Mutating a minibinder against an Acinetobacter immunity protein

The target was the Immunity protein 63 domain-containing protein from Acinetobacter.

Target sequence: MLTFSEIQAKVDQICEKIGLEKKRVWPAVQNDGAPYVLIHENKYWYISEERGEVVFEKTTKDFEELLYWIMDDFISSYSFDFELKNRTRGQDFRRIAFSKQIELFGLINDEWKVKKENKIKKVLEIAPFVDI

Starting binder sequence: SLDEKIKKGIKKLKQIFKIQMSELSKEEIKEKVSKVAKEQIPIFEKLLKEDKKMSKKEKKKVAKYLAELAKFVEAKNLQKLFVPVRKILISFQ

This is the structural model for those sequences.
């Protein structure tokens, strides 16, 4: 099991590698929806809470999976902000946001890029693009 | 402050796009998106009234977007509700 300090250091390294602003991985509940990480029971816990309510809770023994979840949050947030600043009329905004997410994951490694592409495919099966 | 309340509302409304990316079922996504949107509509209506940067015409447009959002939340129309959400977010930039 990695320490919290080691988790933060790995996240910082990835952010630097892909050109993202370094962001704090929270070690405790922020109660504003920001995810936080707990290390207990020989597992990593990745939790989001808002006003005393759990938004999501995920657990894993695999550090790479935890790191993917953390980077997915950072990349997703950046990519949607990127789309708001670079919007194109007449198309679903998710086209630009998803394309940016795939690009950034690709700068990390091919395995995570493919994982994100597969997730986007599933998302689009539920809610296909609607260009208006 | 008003600016801080607006920033908090924007952050919460952006969760709608994150929920779409979750491992949840289509029905669970619809439920969670609807819950967030339902909570935020009256908050943004109040923020709109208190806003000093928008013109009367701009406020009328945003009120329309909030009404559209309310309509699509009630209909549980996941695809269509993203449109007014995005327009609201742009308006408060």
């Amino acid at each position: 099991m990695l320490t919290f300090s080691e988790i933060q250091a790995k996240v910082d390294q990835i952010c630097e590698k892909i050109g993202l602003e370094k962001k704090r991985v929270w070690p405790a509940v922020q109660n504003d929806g920001a995810p936080y990480v707990l290390i207990h029971e020989n597992k990593y816990w990745y939790i989001s809470e808002e006003r005393g309510e759990v938004v999501f809770e995920k657990t894993t023994k695999d550090f790479e999976e935890l790191l993917y979840w953390i980077m997915d949050d950072f990349i997703s947030s950046y990519s949607f902000d990127f789309e708001l600043k670079n919007r194109t009329r007449g198309q679903d905004f998710r086209r630009i946001a998803f394309s940016k997410q795939i690009e950034l994951f690709g700068l990390i490694n091919d395995e995570w890029k493919v994982k994100k592409e597969n997730k986007i495919k599933k998302v689009l099966e539920i809610a296909p693009f609607v260009d208006i | 402050s008003l600016d801080e309340k607006i920033k908090k509302g924007i952050k919460k409304l952006k969760q709608i796009f994150k929920i779409q990316m979750s491992e949840l079922s289509k029905e669970e996504i619809k439920e969670k998106v609807s819950k967030v949107a339902k909570e935020q509509i009256p908050i943004f209506e109040k923020l709109l009234k208190e806003d000093k940067k928008m013109s009367k015409k701009e406020k009328k447009k945003v009120a329309k977007y909030l009404a559209e959002l309310a309509k699509f939340v009630e209909a549980k129309n996941l695809q269509k509700l993203f449109v007014p959400v995005r327009k609201i977010l742009i308006s408060f930039q």

All structures and binding effects described here came from computational prediction, and none was measured.

The first variant carried F17Y, in helix 1 of the binder. The starting design had no reliable pose on the target, so no contacts could be assigned to F17. The mutation was predicted to be neutral, and the starting design remained the baseline. Y17 lay against target F80 and F93, but this aromatic contact brought no evident advantage.

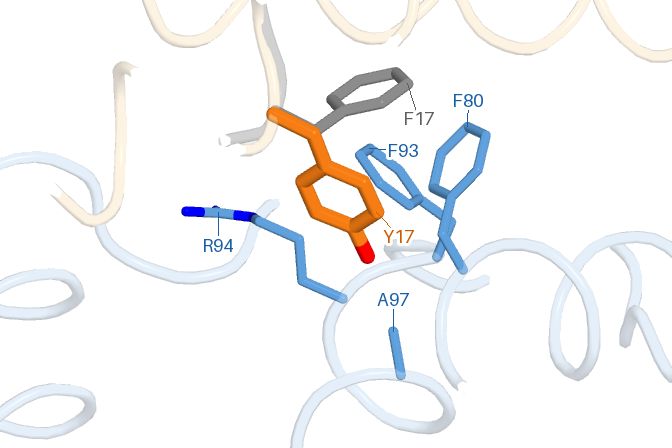
F17Y with target F80, F93, R94 and A97, showing the old side chain in gray, the new one in orange and target residues in blue. The close-ups each come from a single predicted structure, whose polar contacts are dashed; the description keeps to bonds found in a majority of the models.

K8Q replaced a helix 1 lysine whose contacts were likewise unknown. The variant ranked about level with the baseline and was set aside. Removing this positive charge left the binder's placement as uncertain as before.

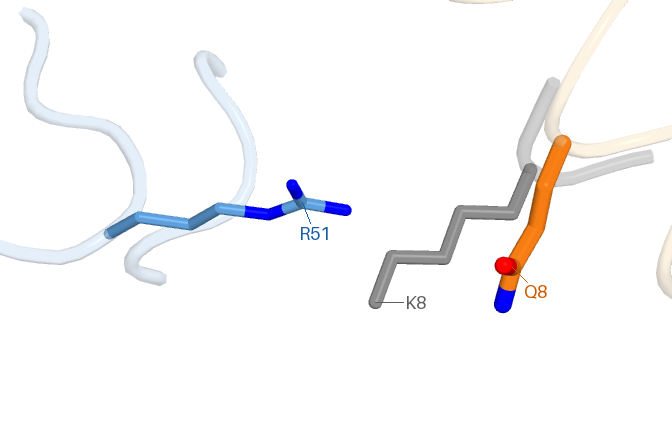
K8Q on the binder, shown with target R51.

The next variant combined F17L with E23D, in the loop after helix 1, where neither original residue had a defined partner. It ranked higher and became the baseline. L17 packed against target F80 and F93, and D23 formed a salt bridge with target K119. Leucine plausibly suited the hydrophobic patch and aspartate the nearby positive charge, but this comparison could not separate their effects.

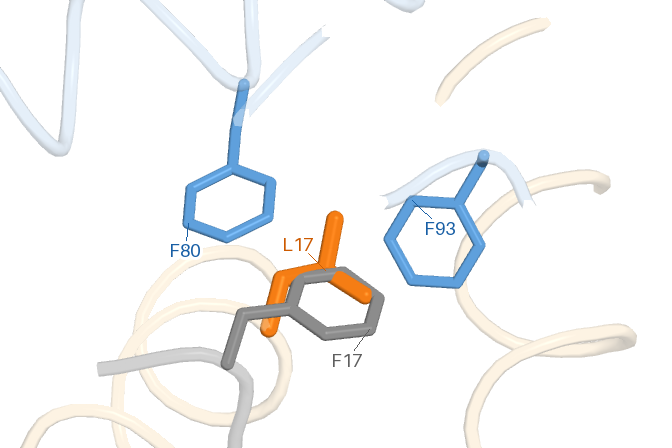
F17L on the binder, shown with target F80 and F93.

L17R and Q93L were then made together. Binder L17 had rested on target F80 and F93, and the binder's C-terminal Q93 on target L84. The variant was predicted to bind far more weakly and was dropped. It no longer had a dependable pose. Burying a charge between aromatic rings was a likely cause, although Q93L may also have contributed.

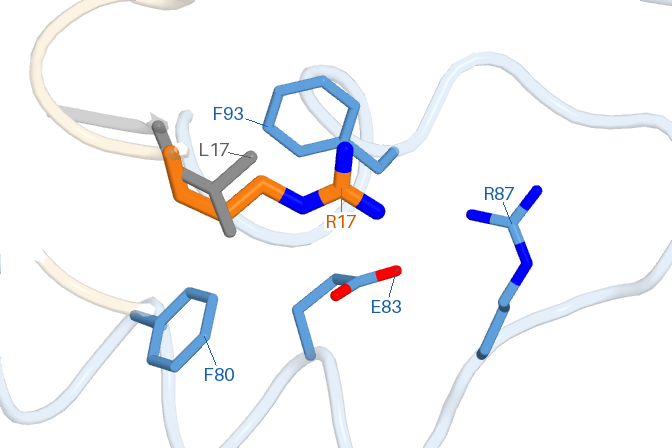
L17R on the binder, shown with target F80, E83, R87 and F93.

R86Y changed a helix 4 arginine that packed against target E83, R87 and F93, forming a salt bridge with E83 while lying near the like charge of R87. The mutation was expected to hurt, and R86 stayed. With tyrosine, the binder could not be placed reliably, suggesting that arginine's salt bridge and packing outweighed any repulsion.

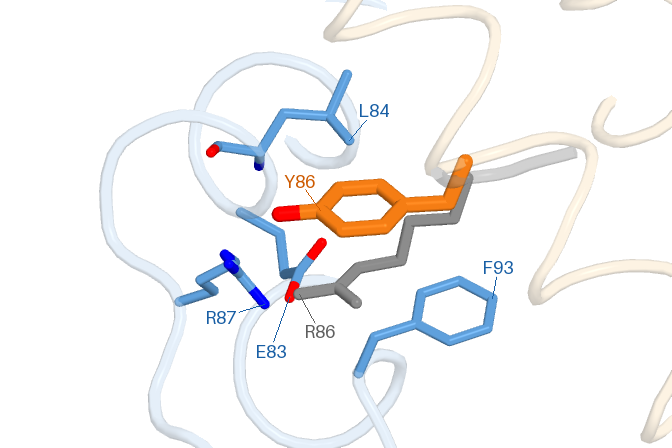
R86Y laid onto the earlier design's pose, with target E83, L84, R87 and F93.

K18A shortened a helix 1 lysine that formed a salt bridge with target D73, hydrogen-bonded to S77 and packed against S76, S77 and F80. This variant ranked lower and was not kept. Its pose was uncertain, probably because alanine offered neither the charged tip nor the long hydrocarbon stem of lysine.

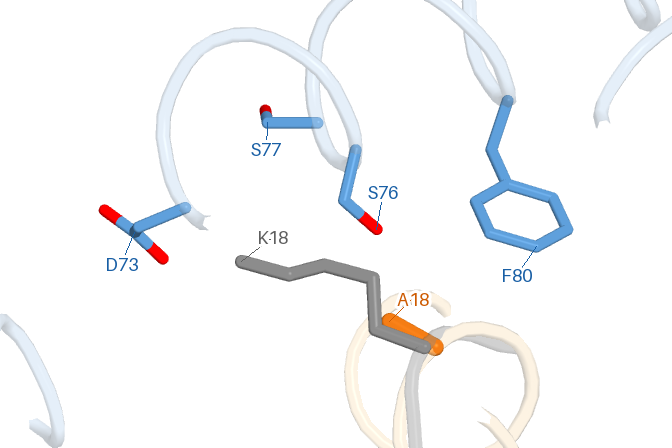
K18A on the binder, shown with target D73, S76, S77 and F80.

In helix 4, Q79S replaced a glutamine that leaned on target A127. The variant was predicted to bind far more tightly and became the baseline. S79 kept that contact and added a hydrogen bond to the backbone of target P128, while binder F82 gained packing against target R94. The short polar side chain may have let the helix settle closer to this target loop.

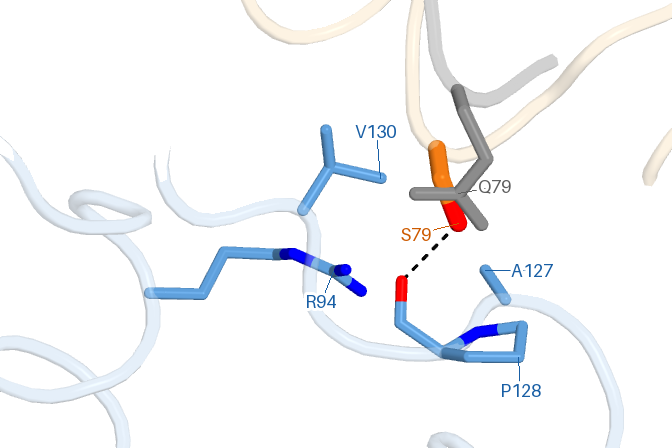
Q79S on the binder, shown with target R94, A127, P128 and V130.

K14H in helix 1 was paired with E39D in helix 2. Both original residues made salt bridges, K14 with target D81 and E39 with target R51. The pair was expected to reduce affinity greatly and was discarded. Both bridges disappeared: H14 lay against target F80, and D39 had no consistent partner. Binder D23 also lost a salt bridge with target K58, and binder R86 and I90 stopped packing on target E83 and L84, respectively. Shorter reach and histidine's weak charge were plausible causes, though neither mutation could be blamed individually.

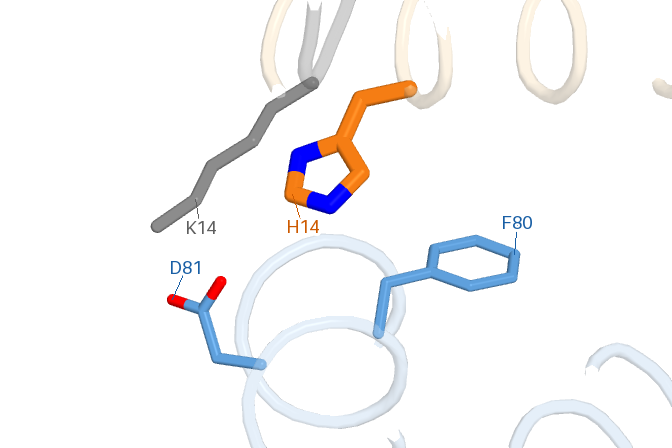
K14H on the binder, shown with target F80 and D81.

K30F altered a helix 2 residue that made no lasting contact with the target. It was predicted to be beneficial and was carried forward. F30 made no lasting contact either, so the interface did not explain the gain. An effect on the binder's own fold was one possibility.

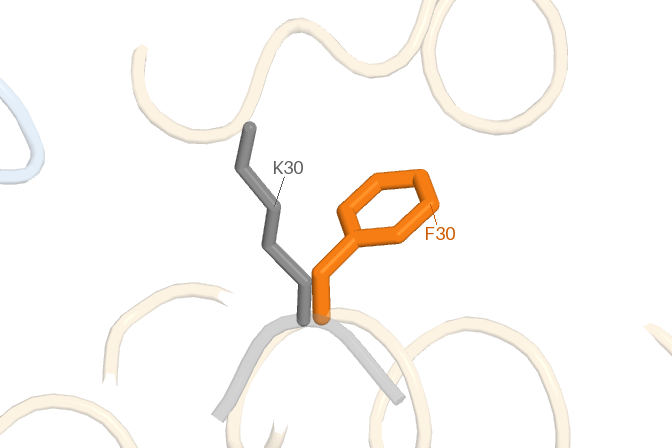
K30F on the binder, with no target residue close enough to be drawn.

M21V changed a helix 1 methionine that packed against target F98 and V123. The variant ranked far lower, leaving the baseline unchanged. V21 still touched F98 but no longer reached V123. Binder K32 gained a hydrogen bond to the backbone of target V55, but binder L78 lost its packing on target A127, S79 a hydrogen bond to that residue's backbone, and F82 its packing on target R94. Short, branched valine probably filled the site poorly and shifted the binder.

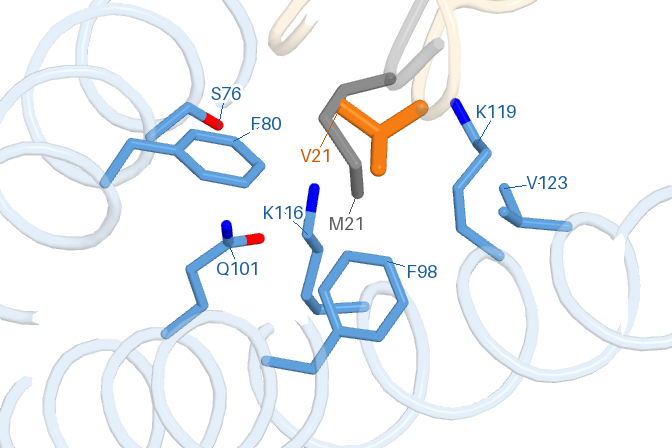
M21V on the binder, shown with target S76, F80, F98, Q101, K116, K119 and V123.

K18A was next tried on the current baseline, where the lysine paired with target D73 and both packed on and hydrogen-bonded to S77. It was predicted to be deleterious and was again left out. A18 had no persistent partner. Binder S79 gained packing on target V130, and binder K12 no longer sat near the like charge of target R51. However, binder K14 lost its bridge to target D81, and L17 its packing on target F80. K18 thus seemed to help position its neighbours along the helix.

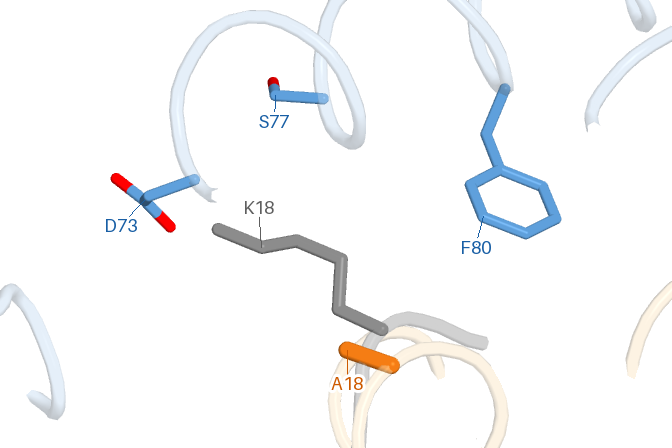
K18A on the binder, shown with target D73, S77 and F80.

K14A and K18S together replaced the helix 1 lysines that engaged target D81, D73 and S77. Predicted binding was much weaker, and both lysines were retained. The variant had no well-defined pose. Although neither mutation was isolated, the result fitted a need for long, positive side chains along this acidic stretch of the target.

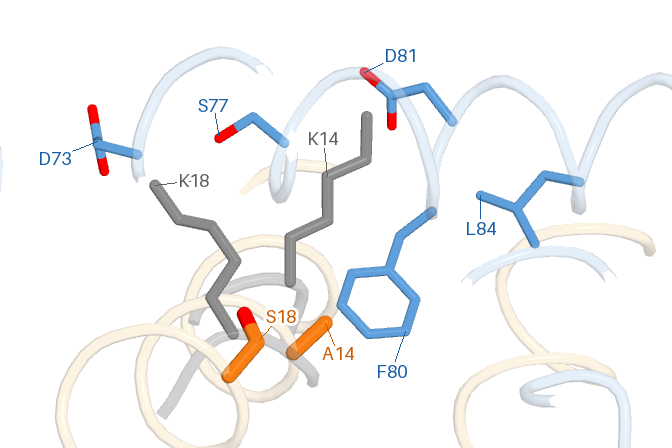
K18S and K14A laid onto the earlier design's pose, with target D73, S77, F80, D81 and L84.

P84E replaced a helix 4 proline that had no regular partner on the target. The mutation was expected to enhance affinity and joined the baseline. E84 had no such partner either, but nearby contacts changed. Binder F82 gained packing on target A127 as L78 lost it, and binder R86 gained a hydrogen bond to the backbone of target T88 while losing its packing on E83. Proline disrupts helical hydrogen bonding, so removing it may have let helix 4 present its side chains better.

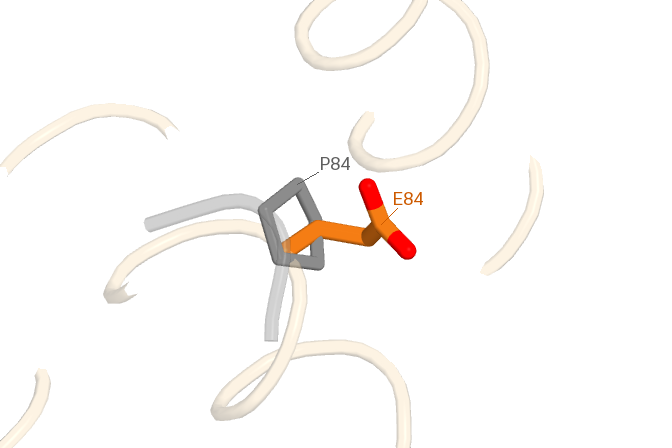
P84E on the binder, with no target residue near enough to be shown.

Q15H changed a helix 1 glutamine that only grazed target D32, G33 and E50. The ranking was essentially unchanged, so Q15 stayed. H15 hydrogen-bonded to target E50, binder V83 gained packing on target F93, and binder K8 came near the like charge of target R51. The gains may have been offset by this repulsion, or may simply have been small.

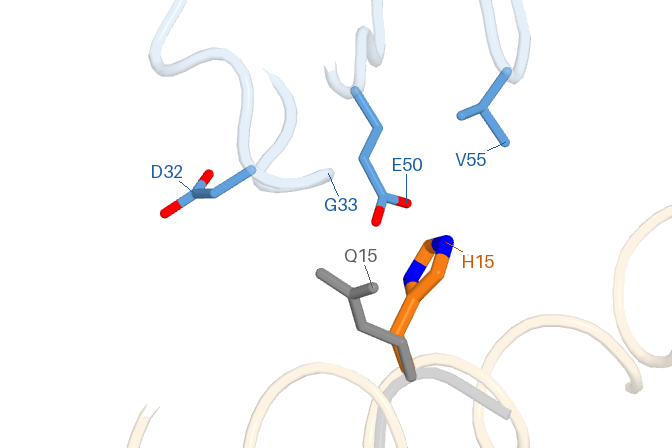
Q15H on the binder, shown with target D32, G33, E50 and V55.

S79M replaced the helix 4 serine, which packed on target A127 and hydrogen-bonded to the backbones of A127 and P128. It was predicted to be strongly deleterious and was not adopted. M79 merely brushed target D92 and R94. Binder F82 lost its contact with target A127, R86 lost its hydrogen bond to target T88, and binder E39 approached the like charge of target E50. Like the original glutamine, methionine was probably too long for a close fit, and it also lacked a hydrogen-bond donor.

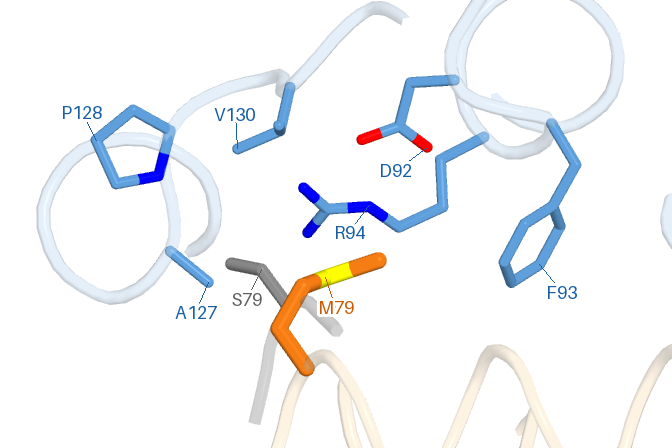
S79M on the binder, shown with target D92, F93, R94, A127, P128 and V130.

L17Y exchanged the helix 1 leucine that lay against target F80 and F93. The variant was predicted to bind more weakly, and leucine was kept. Y17 touched the same rings, but binder K18 lost its hydrogen bond to target S77 and its packing on S77 and F80. The bulkier ring may have displaced this neighbour. That reading also fitted the neutral F17Y, which had only traded one large ring for another.

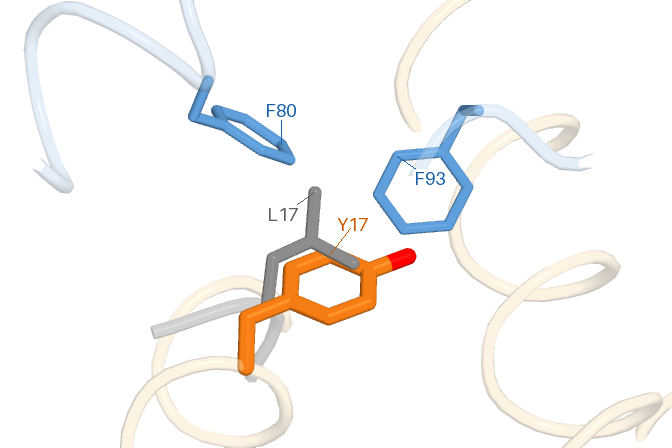
L17Y on the binder, shown with target F80 and F93.

D23E restored the original loop residue in place of an aspartate that formed salt bridges with target K58 and K119. It was expected neither to help nor to hurt, and D23 remained. E23 made only glancing contact with K119, so those bridges appeared dispensable. This pointed to F17L as the likelier source of the earlier joint gain, although the surrounding sequence had since changed.

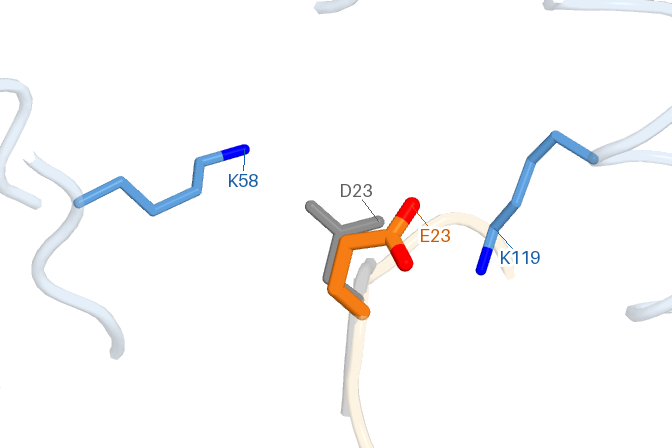
D23E on the binder, shown with target K58 and K119.

The best design overall carried F17L, E23D, K30F, Q79S and P84E. It ranked far higher than the starting design, and its interface was predicted with confidence.

Final binder sequence: SLDEKIKKGIKKLKQILKIQMSDLSKEEIFEKVSKVAKEQIPIFEKLLKEDKKMSKKEKKKVAKYLAELAKFVEAKNLSKLFVEVRKILISFQ

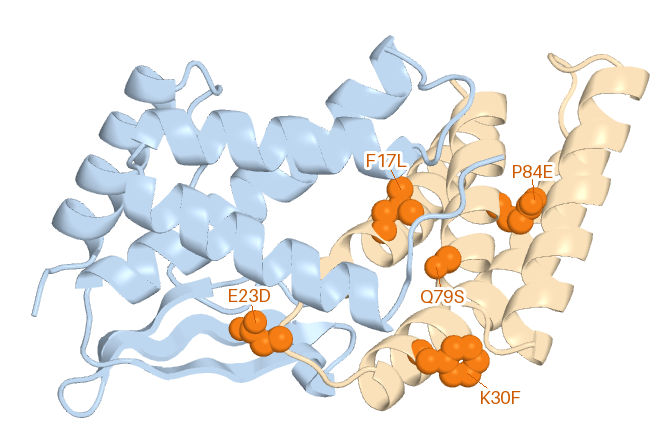
The final complex, with the target in pale blue, the binder in pale orange and the side chains that differ from the start as orange spheres.

Taken together, the predictions favored an interface carried mainly by binder helices 1 and 4. On helix 1, they favored hydrophobic side chains of a suitable shape: leucine at 17 against target F80 and F93, and methionine at 21 spanning target F98 and V123. Beside these, they favored lysine at 18 for target D73 and S77. Binder K14 facing target D81, and E39 on helix 2 facing target R51, also seemed worth keeping, though both were changed only in double mutants.

On helix 4, the predictions favored a small hydrogen-bonding serine at 79 against the backbone of target A127 and P128, arginine at 86 for target E83, T88 and F93, and glutamate over proline at 84. Away from the contacts, phenylalanine was preferred to lysine at binder position 30, while positions 15 and 23 tolerated the alternatives tried. The changes to avoid were an aromatic ring or probably a charge at 17, a short branched residue at 21, a long side chain at 79, and loss of the long, positive side chains at 18 and 86.